A tryptophan stands on a helix of phosphopantetheine adenylyltransferase from Treponema pallidum, among small hydrophobic residues and a turn away from an aspartate. That helix and the loops near it form the site for a 64-residue minibinder. All structures here are models, so every effect on binding is a prediction rather than a measurement.

Target sequence: MKAIFAGSFDPPTFGHLDLVLRARSLFAEVHVLVAVNVQKRYLLSECERVDLMRQVLGDRPGVYVFPWRSLVVTYARDVGARVLVRGVRNATDFCQEFDLAWVHRALDAGLETVFLAAKPCYAALRSSMVREVASFGGDVSTFVPRVVARLLQEKFTQA

Starting binder: SMLEVVLNHPYLPDVGRKLQRVMEDNGLETVEEAIDYQNAEMDPDDDTMSELLASAREIVRRAQ

Here is the predicted structure of the unmutated complex.
């Protein structure tokens, strides 16, 4: 069975990595979709986010990384994926996730949402916090893999 | 109106109300403008809201 895990990954974090690997333990394929929204102001380019996710995940059988700029349900239909995997950090996150799951089903009745509880050590971990810490020259090595930390350091020392 | 399509959708009324307020506060004329505005202003990490807004855009497109 094929599952989708979508996000901005700006940057990728250990929280994302944990969820992808746990999804892969449950599903034969995990398609990691790097969301591309032309209206959003990303720190990292589409290519950088895709490349970082590929480097972080490595050559793992059944894990695929692609940029995607349309609806997740459209990708799911195109590849025959029946599961969306969503991480939930707390009850507040779940309220919006509940609505999104039903909106996705309304658009494609064959698509089911599965929720994975974030590990407690990653419950407060957000890419925005990583970007902020890095922007002040802080050490992000406990939040992101080394390749990600290095790129963030380069982004903010070039200013 | 296309705003009413979103407001009356079973799973999007909160998104519809948000878009209505964005339109009123910023003098925007269409739901699509409000979606674009909200995408530009929101926390880039809010992937859930991004997907809700993309779904709202598709629902509006289908209603046209």
């Amino acid at each position: 069975m094929k599952a989708i895990f979508a996000g901005s990954f700006d940057p990728p974090t250990f929280g994302h990595l944990d969820l992808v690997l746990r999804a892969r333990s449950l599903f034969a394929e995990v398609h990691v979709l790097v969301a591309v929204n032309v209206q959003k102001r990303y720190l990292l380019s589409e290519c950088e986010r895709v490349d970082l996710m590929r480097q972080v995940l490595g050559d793992r059988p059944g894990v695929y990384v692609f940029p995607w700029r349309s609806l997740v349900v459209t990708y799911a239909r195109d590849v025959g994926a029946r599961v969306l995997v969503r991480g939930v950090r707390n009850a507040t996150d779940f309220c919006q996730e509940f609505d999104l799951a039903w909106v996705h089903r309304a658009l494609d009745a064959g698509l089911e949402t599965v929720f994975l509880a974030a590990k407690p050590c990653y419950a407060a971990l957000r890419s925005s916090m990583v970007r902020e810490v890095a922007s002040f020259g802080g050490d992000v090595s406990t939040f992101v893999p080394r390749v990600v930390a290095r790129l963030l350091q380069e982004k903010f020392t070039q200013a | 109106s296309m705003l009413e399509v979103v407001l009356n959708h079973p799973y999007l009324p909160d998104v519809g109300r948000k878009l209505q307020r964005v339109m009123e506060d910023n003098g925007l004329e269409t739901v699509e403008e409000a979606i674009d505005y909200q995408n530009a202003e929101m926390d880039p990490d809010d992937d859930t809201m991004s997907e809700l807004l993309a779904s709202a855009r598709e629902i509006v497109r289908r209603a046209q």

Each variant is made from the current lead, initially the starting binder, and compared with it. Swaps are always in the binder and carry forward only when a variant takes the lead.

## Variant 1: Leu12 and Leu52

Lysine goes in place of Leu12, a loop residue touching the target's Val103, and asparagine in place of Leu52, which meets its Leu100 from helix 4. The modelled interface deteriorates sharply. No reliable pose emerges. Polar groups probably suit these greasy partners poorly, though the swaps cannot be judged separately.

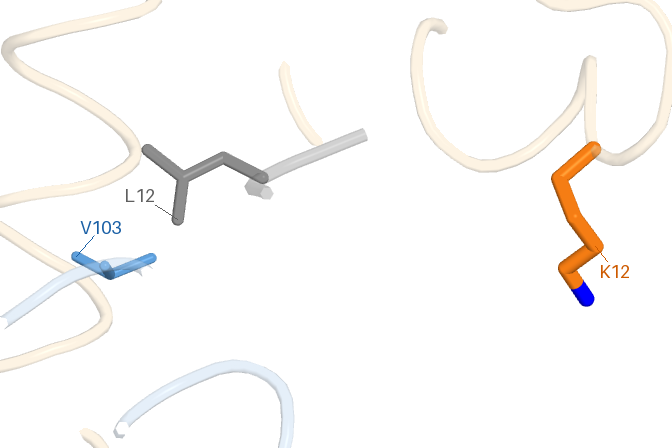
Lysine (orange) in place of Leu12 (gray) near the target's Val103 (blue), with the variant laid onto the earlier pose. Throughout, dashed lines are the polar contacts of just the one model drawn; only those that persist from model to model count as bonds in the text.

## Variant 2: Leu52

Phenylalanine in place of Leu52 alone changes the contact with the target's Leu100. The modelled interface improves, and this becomes the current lead. The ring spans the target's Asp99, Leu100 and Val103, probably burying more of the helix face than leucine can.

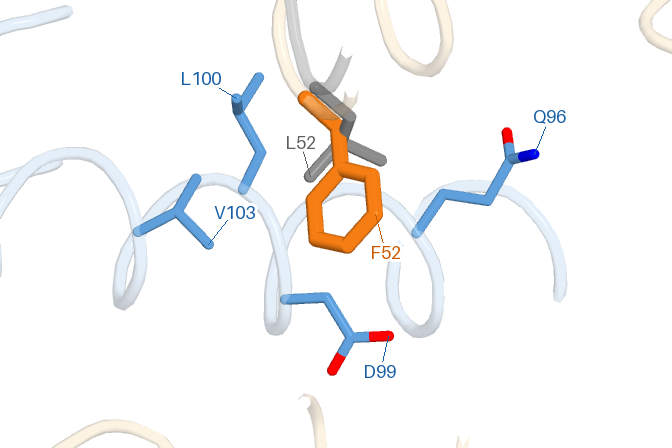
Phenylalanine in place of Leu52, with the target's Asp99, Leu100 and Val103.

## Variant 3: Ala54

Isoleucine goes in place of Ala54, a helix 4 residue that just grazes the target's Leu71. The modelled interface deteriorates. Isoleucine does pack against Leu71, but the binder's Ser55 and Ile59 lose the target's Val103 and Ala106, respectively. Added bulk may unseat the helix.

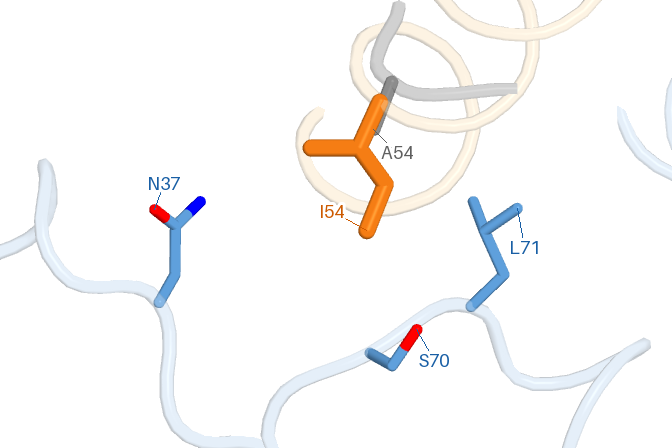
Isoleucine in place of Ala54, near the target's Ser70 and Leu71.

## Variant 4: His9

Leucine in place of His9 alters a loop residue resting on the target's Ala106. A large deterioration of the modelled interface follows. Leucine finds no lasting partner, and the binder's Tyr11 loses the target's Arg105 and Ala106, suggesting that histidine helps position the loop.

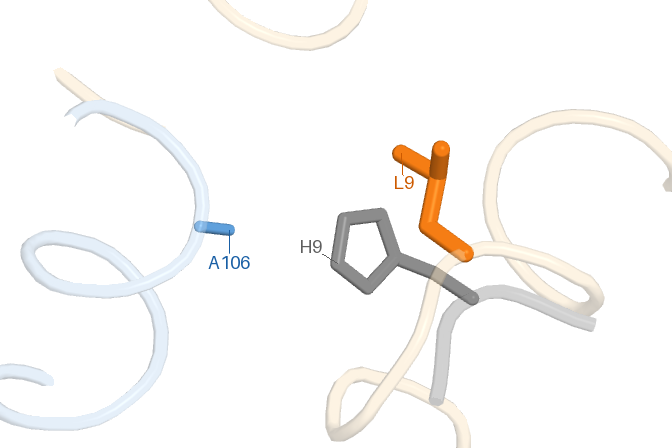
Leucine in place of His9, with the target's Ala106.

## Variant 5: Ala54

Leucine goes in place of Ala54, at the fringe of the target's Leu71. The modelled interface deteriorates. Leucine hardly reaches Leu71, and the binder's Lys18 stops packing against the target's Asp99. The contacts give no clear cause, but neither larger side chain helps here.

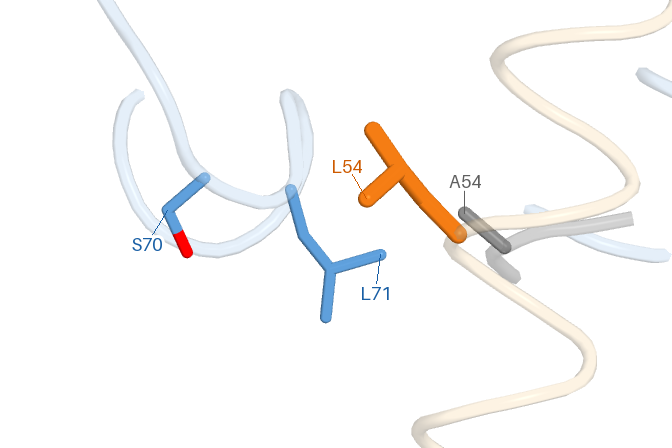
Leucine in place of Ala54, beside the target's Ser70 and Leu71.

## Variant 6: Asp47 and Ile59

Both swaps lie in helix 4. Asparagine goes in place of Asp47, which hydrogen-bonds to the backbone and side chain of the target's Ser8 and forms a salt bridge with its Lys40. Valine goes in place of Ile59, which touches the target's Val103, Ala106 and Leu107.

Together they make the modelled interface deteriorate. Asn47 loses those polar bonds, and Val59 retains only Leu107. The missing charge, the shorter reach or both could be responsible.

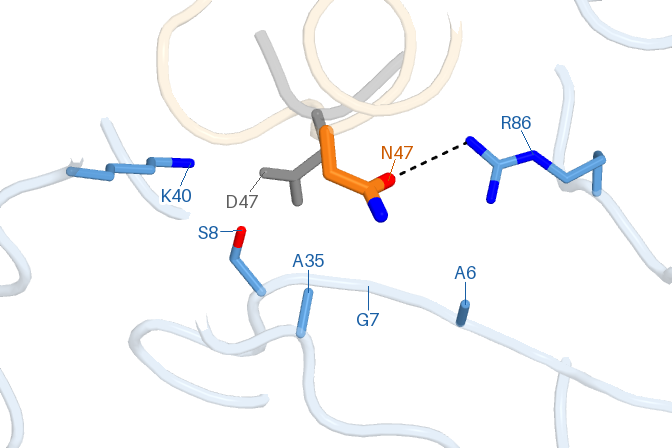
Asparagine in place of Asp47, near the target's Ser8 and Lys40.

## Variant 7: Lys18 and Arg62

Valine in place of Lys18 changes a helix 2 residue salt-bridged to the target's Asp99. Glutamine in place of Arg62 changes a helix 4 residue that packs against the target's Leu107 and bonds to its backbone, close to the like-charged Arg77.

The modelled interface deteriorates. The pose shifts, Val18 has no steady partner, and Gln62 only brushes Leu107. The lost contacts may outweigh any relief of repulsion, but neither swap is isolated.

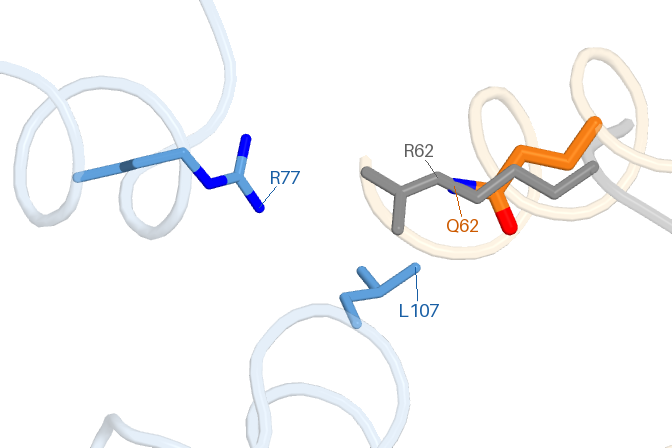
Glutamine in place of Arg62, with the target's Arg77 and Leu107.

## Variant 8: Val15

Lysine goes in place of Val15, which lies against the target's Asp99 and Val103 from helix 2. Here the modelled interface deteriorates greatly, leaving no dependable pose. Despite the nearby aspartate, this space probably needs something compact and nonpolar.

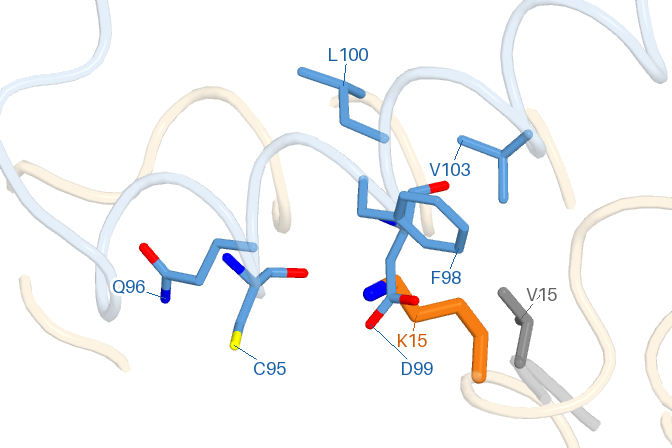
Lysine in place of Val15, laid onto the earlier pose near the target's Asp99 and Val103.

## Variant 9: Ser50

Histidine in place of Ser50 enlarges a helix 4 residue in faint contact with the target's Asn37. The modelled interface deteriorates markedly. The ring merely skims the target's Asn37 and Lys40, while the binder's Ser55 loses Val103. Crowding is possible, but these small changes hardly explain so large an effect.

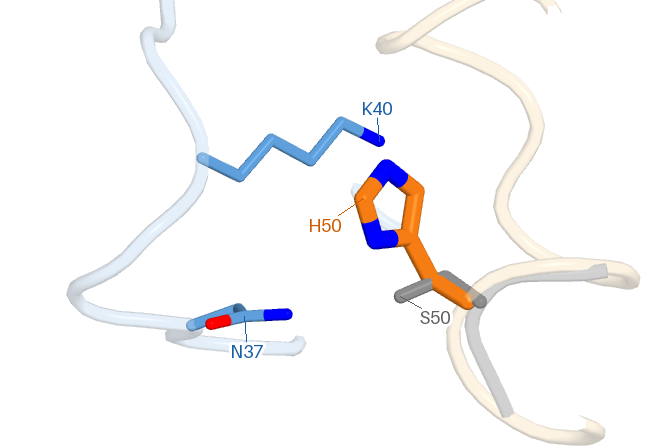
Histidine in place of Ser50, beside the target's Asn37 and Lys40.

## Variant 10: Glu51

Tyrosine goes in place of Glu51 in helix 4. The glutamate packs against the target's Val72 and Leu100 and hydrogen-bonds to its His104 and the Val72 backbone. The result is a steep deterioration of the modelled interface. Tyrosine keeps the packing and adds the target's Ala6, but trades those bonds for one to the Gly7 backbone. The carboxylate probably satisfies polar groups that the ring cannot.

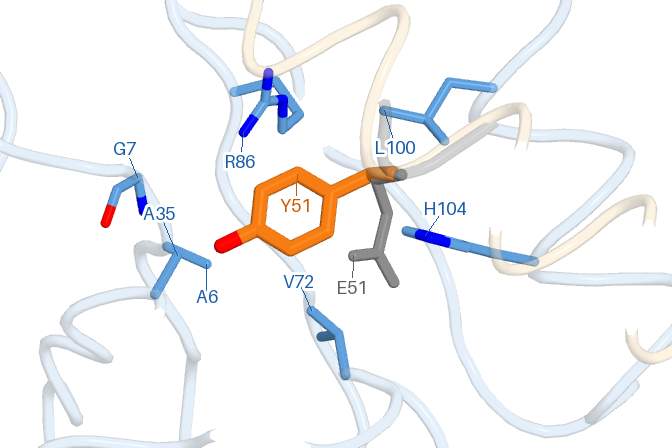
Tyrosine in place of Glu51, among the target's Gly7, Val72, Leu100 and His104.

## Variant 11: Asp14

Arginine in place of Asp14 reverses the charge of a helix 2 residue with no consistent target contact. The modelled interface improves, making this the current lead. Arg14 packs against the target's Phe98 and Asp99 and forms a salt bridge with the latter. Length and complementary charge probably both help.

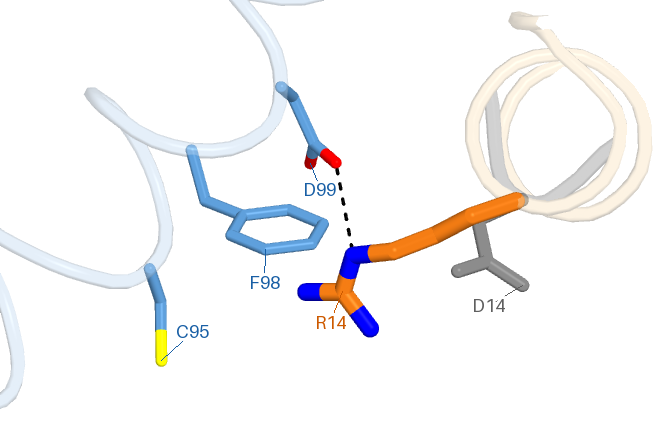
Arginine in place of Asp14, with the target's Phe98 and Asp99.

## Variant 12: Asp46 and Ile59

Asparagine goes in place of Asp46, a loop residue scarcely touching the target's Gln96, and phenylalanine in place of Ile59, which contacts its Val103, Ala106 and Leu107. With this pair the modelled interface improves, and both swaps join the current lead. Asn46 hydrogen-bonds to Gln96, while Phe59 covers Ala106 and Leu107 but gives up Val103. The new bond or the broader ring could account for the gain.

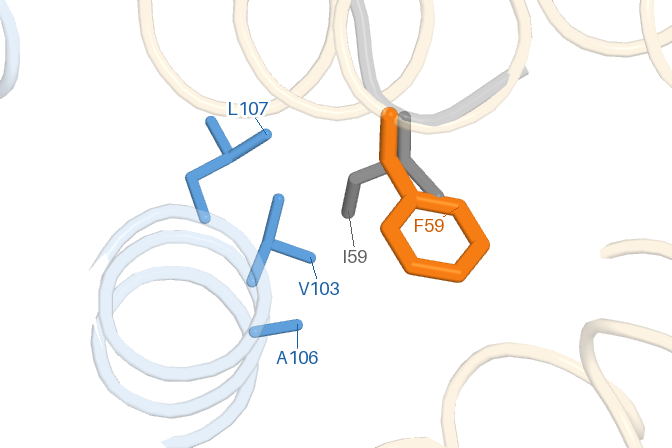
Phenylalanine in place of Ile59, near the target's Val103, Ala106 and Leu107.

## Variant 13: Glu4 and Arg14

Alanine goes in place of Glu4, which has no regular target contact from helix 1, and aspartate in place of Arg14, the partner of the target's Phe98 and Asp99. The modelled interface deteriorates. Ala4 also finds no partner, and Asp14 only grazes Phe98. Given variant 11, the lost arginine is the likelier cause.

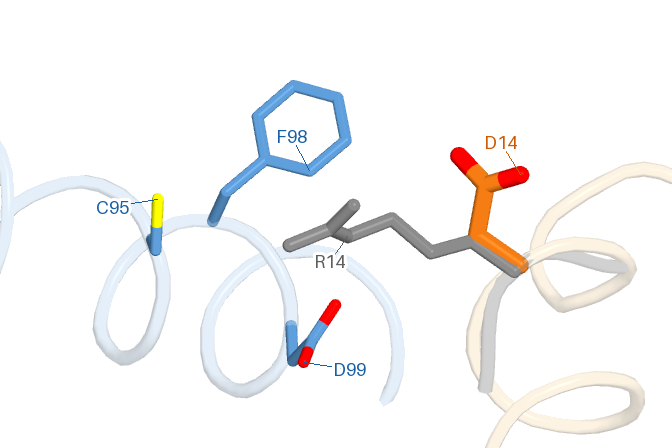
Aspartate in place of Arg14, near the target's Phe98 and Asp99.

## Variant 14: Leu12

Phenylalanine in place of Leu12 puts a ring where leucine meets the target's Trp102, Val103 and Ala106. The modelled interface deteriorates severely. Phe12 misses Trp102, the binder's His9 loses Ala106, and its Arg14 no longer packs against the target. Shape appears to matter here as well as hydrophobicity.

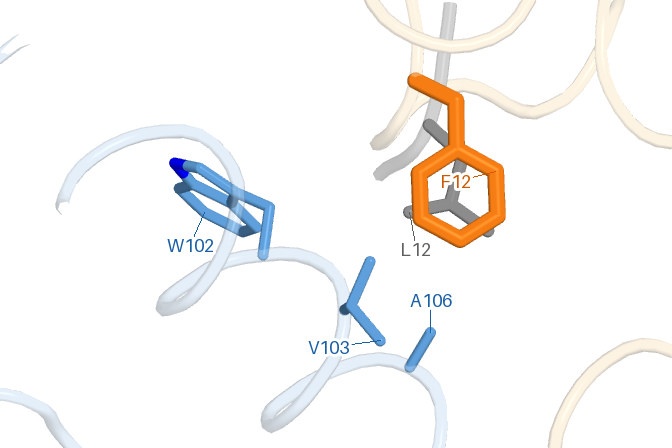
Phenylalanine in place of Leu12, with the target's Trp102, Val103 and Ala106.

## Variant 15: Glu58

Lysine goes in place of Glu58, which lies against the target's Leu71 and Leu107 from helix 4. The modelled interface deteriorates drastically, and no trustworthy pose remains. Positive charge may be unwelcome in a region that already holds the binder's Arg62 and the target's Arg77.

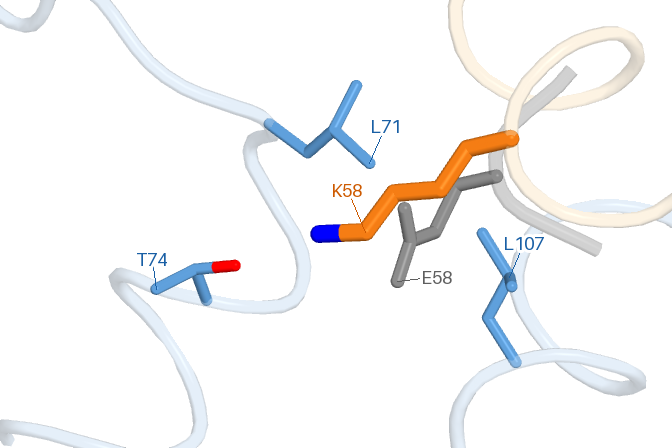
Lysine in place of Glu58, near the target's Leu71 and Leu107.

## Variant 16: Glu58

Glutamine in place of Glu58 neutralizes the side chain touching the target's Leu71 and Leu107. The modelled interface holds about steady, and the current lead stays. Gln58 keeps both contacts, although the binder's Phe59 loses Leu107. Negative charge therefore seems dispensable if the shape is preserved.

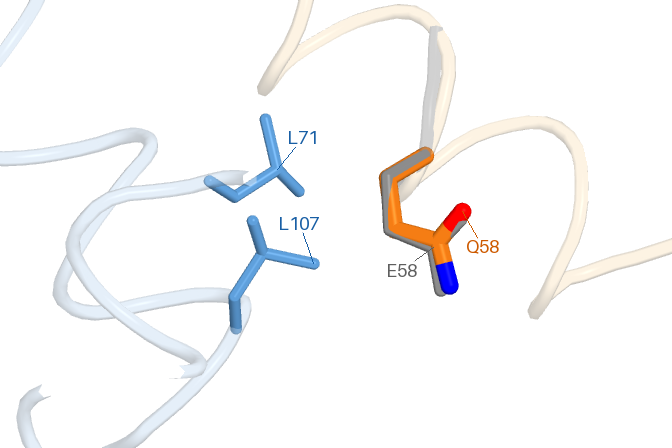
Glutamine in place of Glu58, with the target's Leu71 and Leu107.

## Variant 17: Lys18

Tyrosine goes in place of Lys18, which packs and pairs with the target's Asp99. The modelled interface is essentially unchanged, and the swap is not kept. Tyr18 makes no stable target contact, while the binder's Met49 gains the target's Gln96. With Arg14 available to Asp99, the lysine may be redundant.

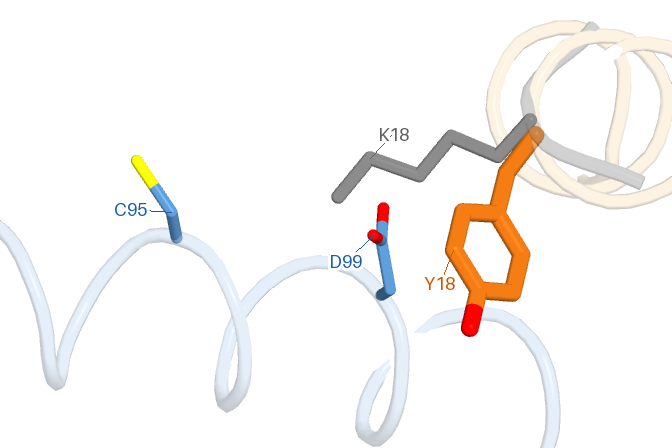
Tyrosine in place of Lys18, near the target's Cys95 and Asp99.

## What the target wants

The best design is variant 12, carrying Arg14, Asn46, Phe52 and Phe59. Its modelled interface is much improved over the start and is predicted with confidence.

Final binder: SMLEVVLNHPYLPRVGRKLQRVMEDNGLETVEEAIDYQNAEMDPDNDTMSEFLASAREFVRRAQ

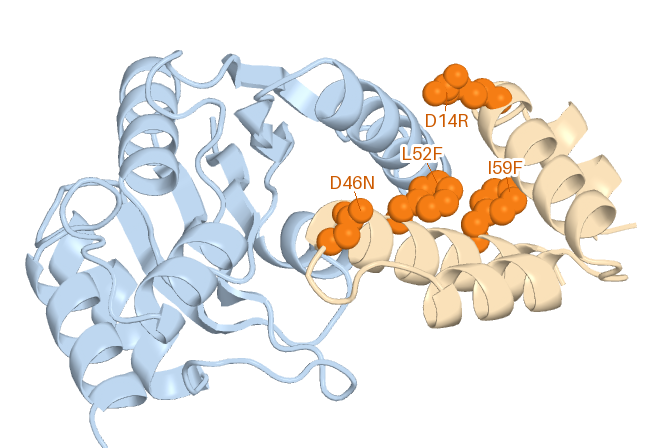
The final complex, with the target pale blue, the binder pale orange and side chains that differ from the start as orange spheres.

The predictions favor close-fitting nonpolar cover for the target's helix from Leu100 to Leu107: leucine at binder position 12, compact valine at 15 and phenylalanine at 52, with His9 and Tyr11 alongside. They also favor arginine at 14 opposite the target's Asp99. Asn46 and Phe59 are supported only as a pair.

Among polar contacts, the models favor keeping the binder's Glu51 at the target's Val72 backbone and, less certainly, Asp47 at its Ser8 and Lys40 and Arg62 at its Leu107. The binder's Asp45 and Thr48 also bond to the target but are untested. Position 58 accepts glutamate or glutamine, and 18 tolerates tyrosine with Arg14 present.

The predictions argue against lysine at 15 or 58, leucine at 9, phenylalanine at 12, tyrosine at 51, and added bulk at 50 or 54.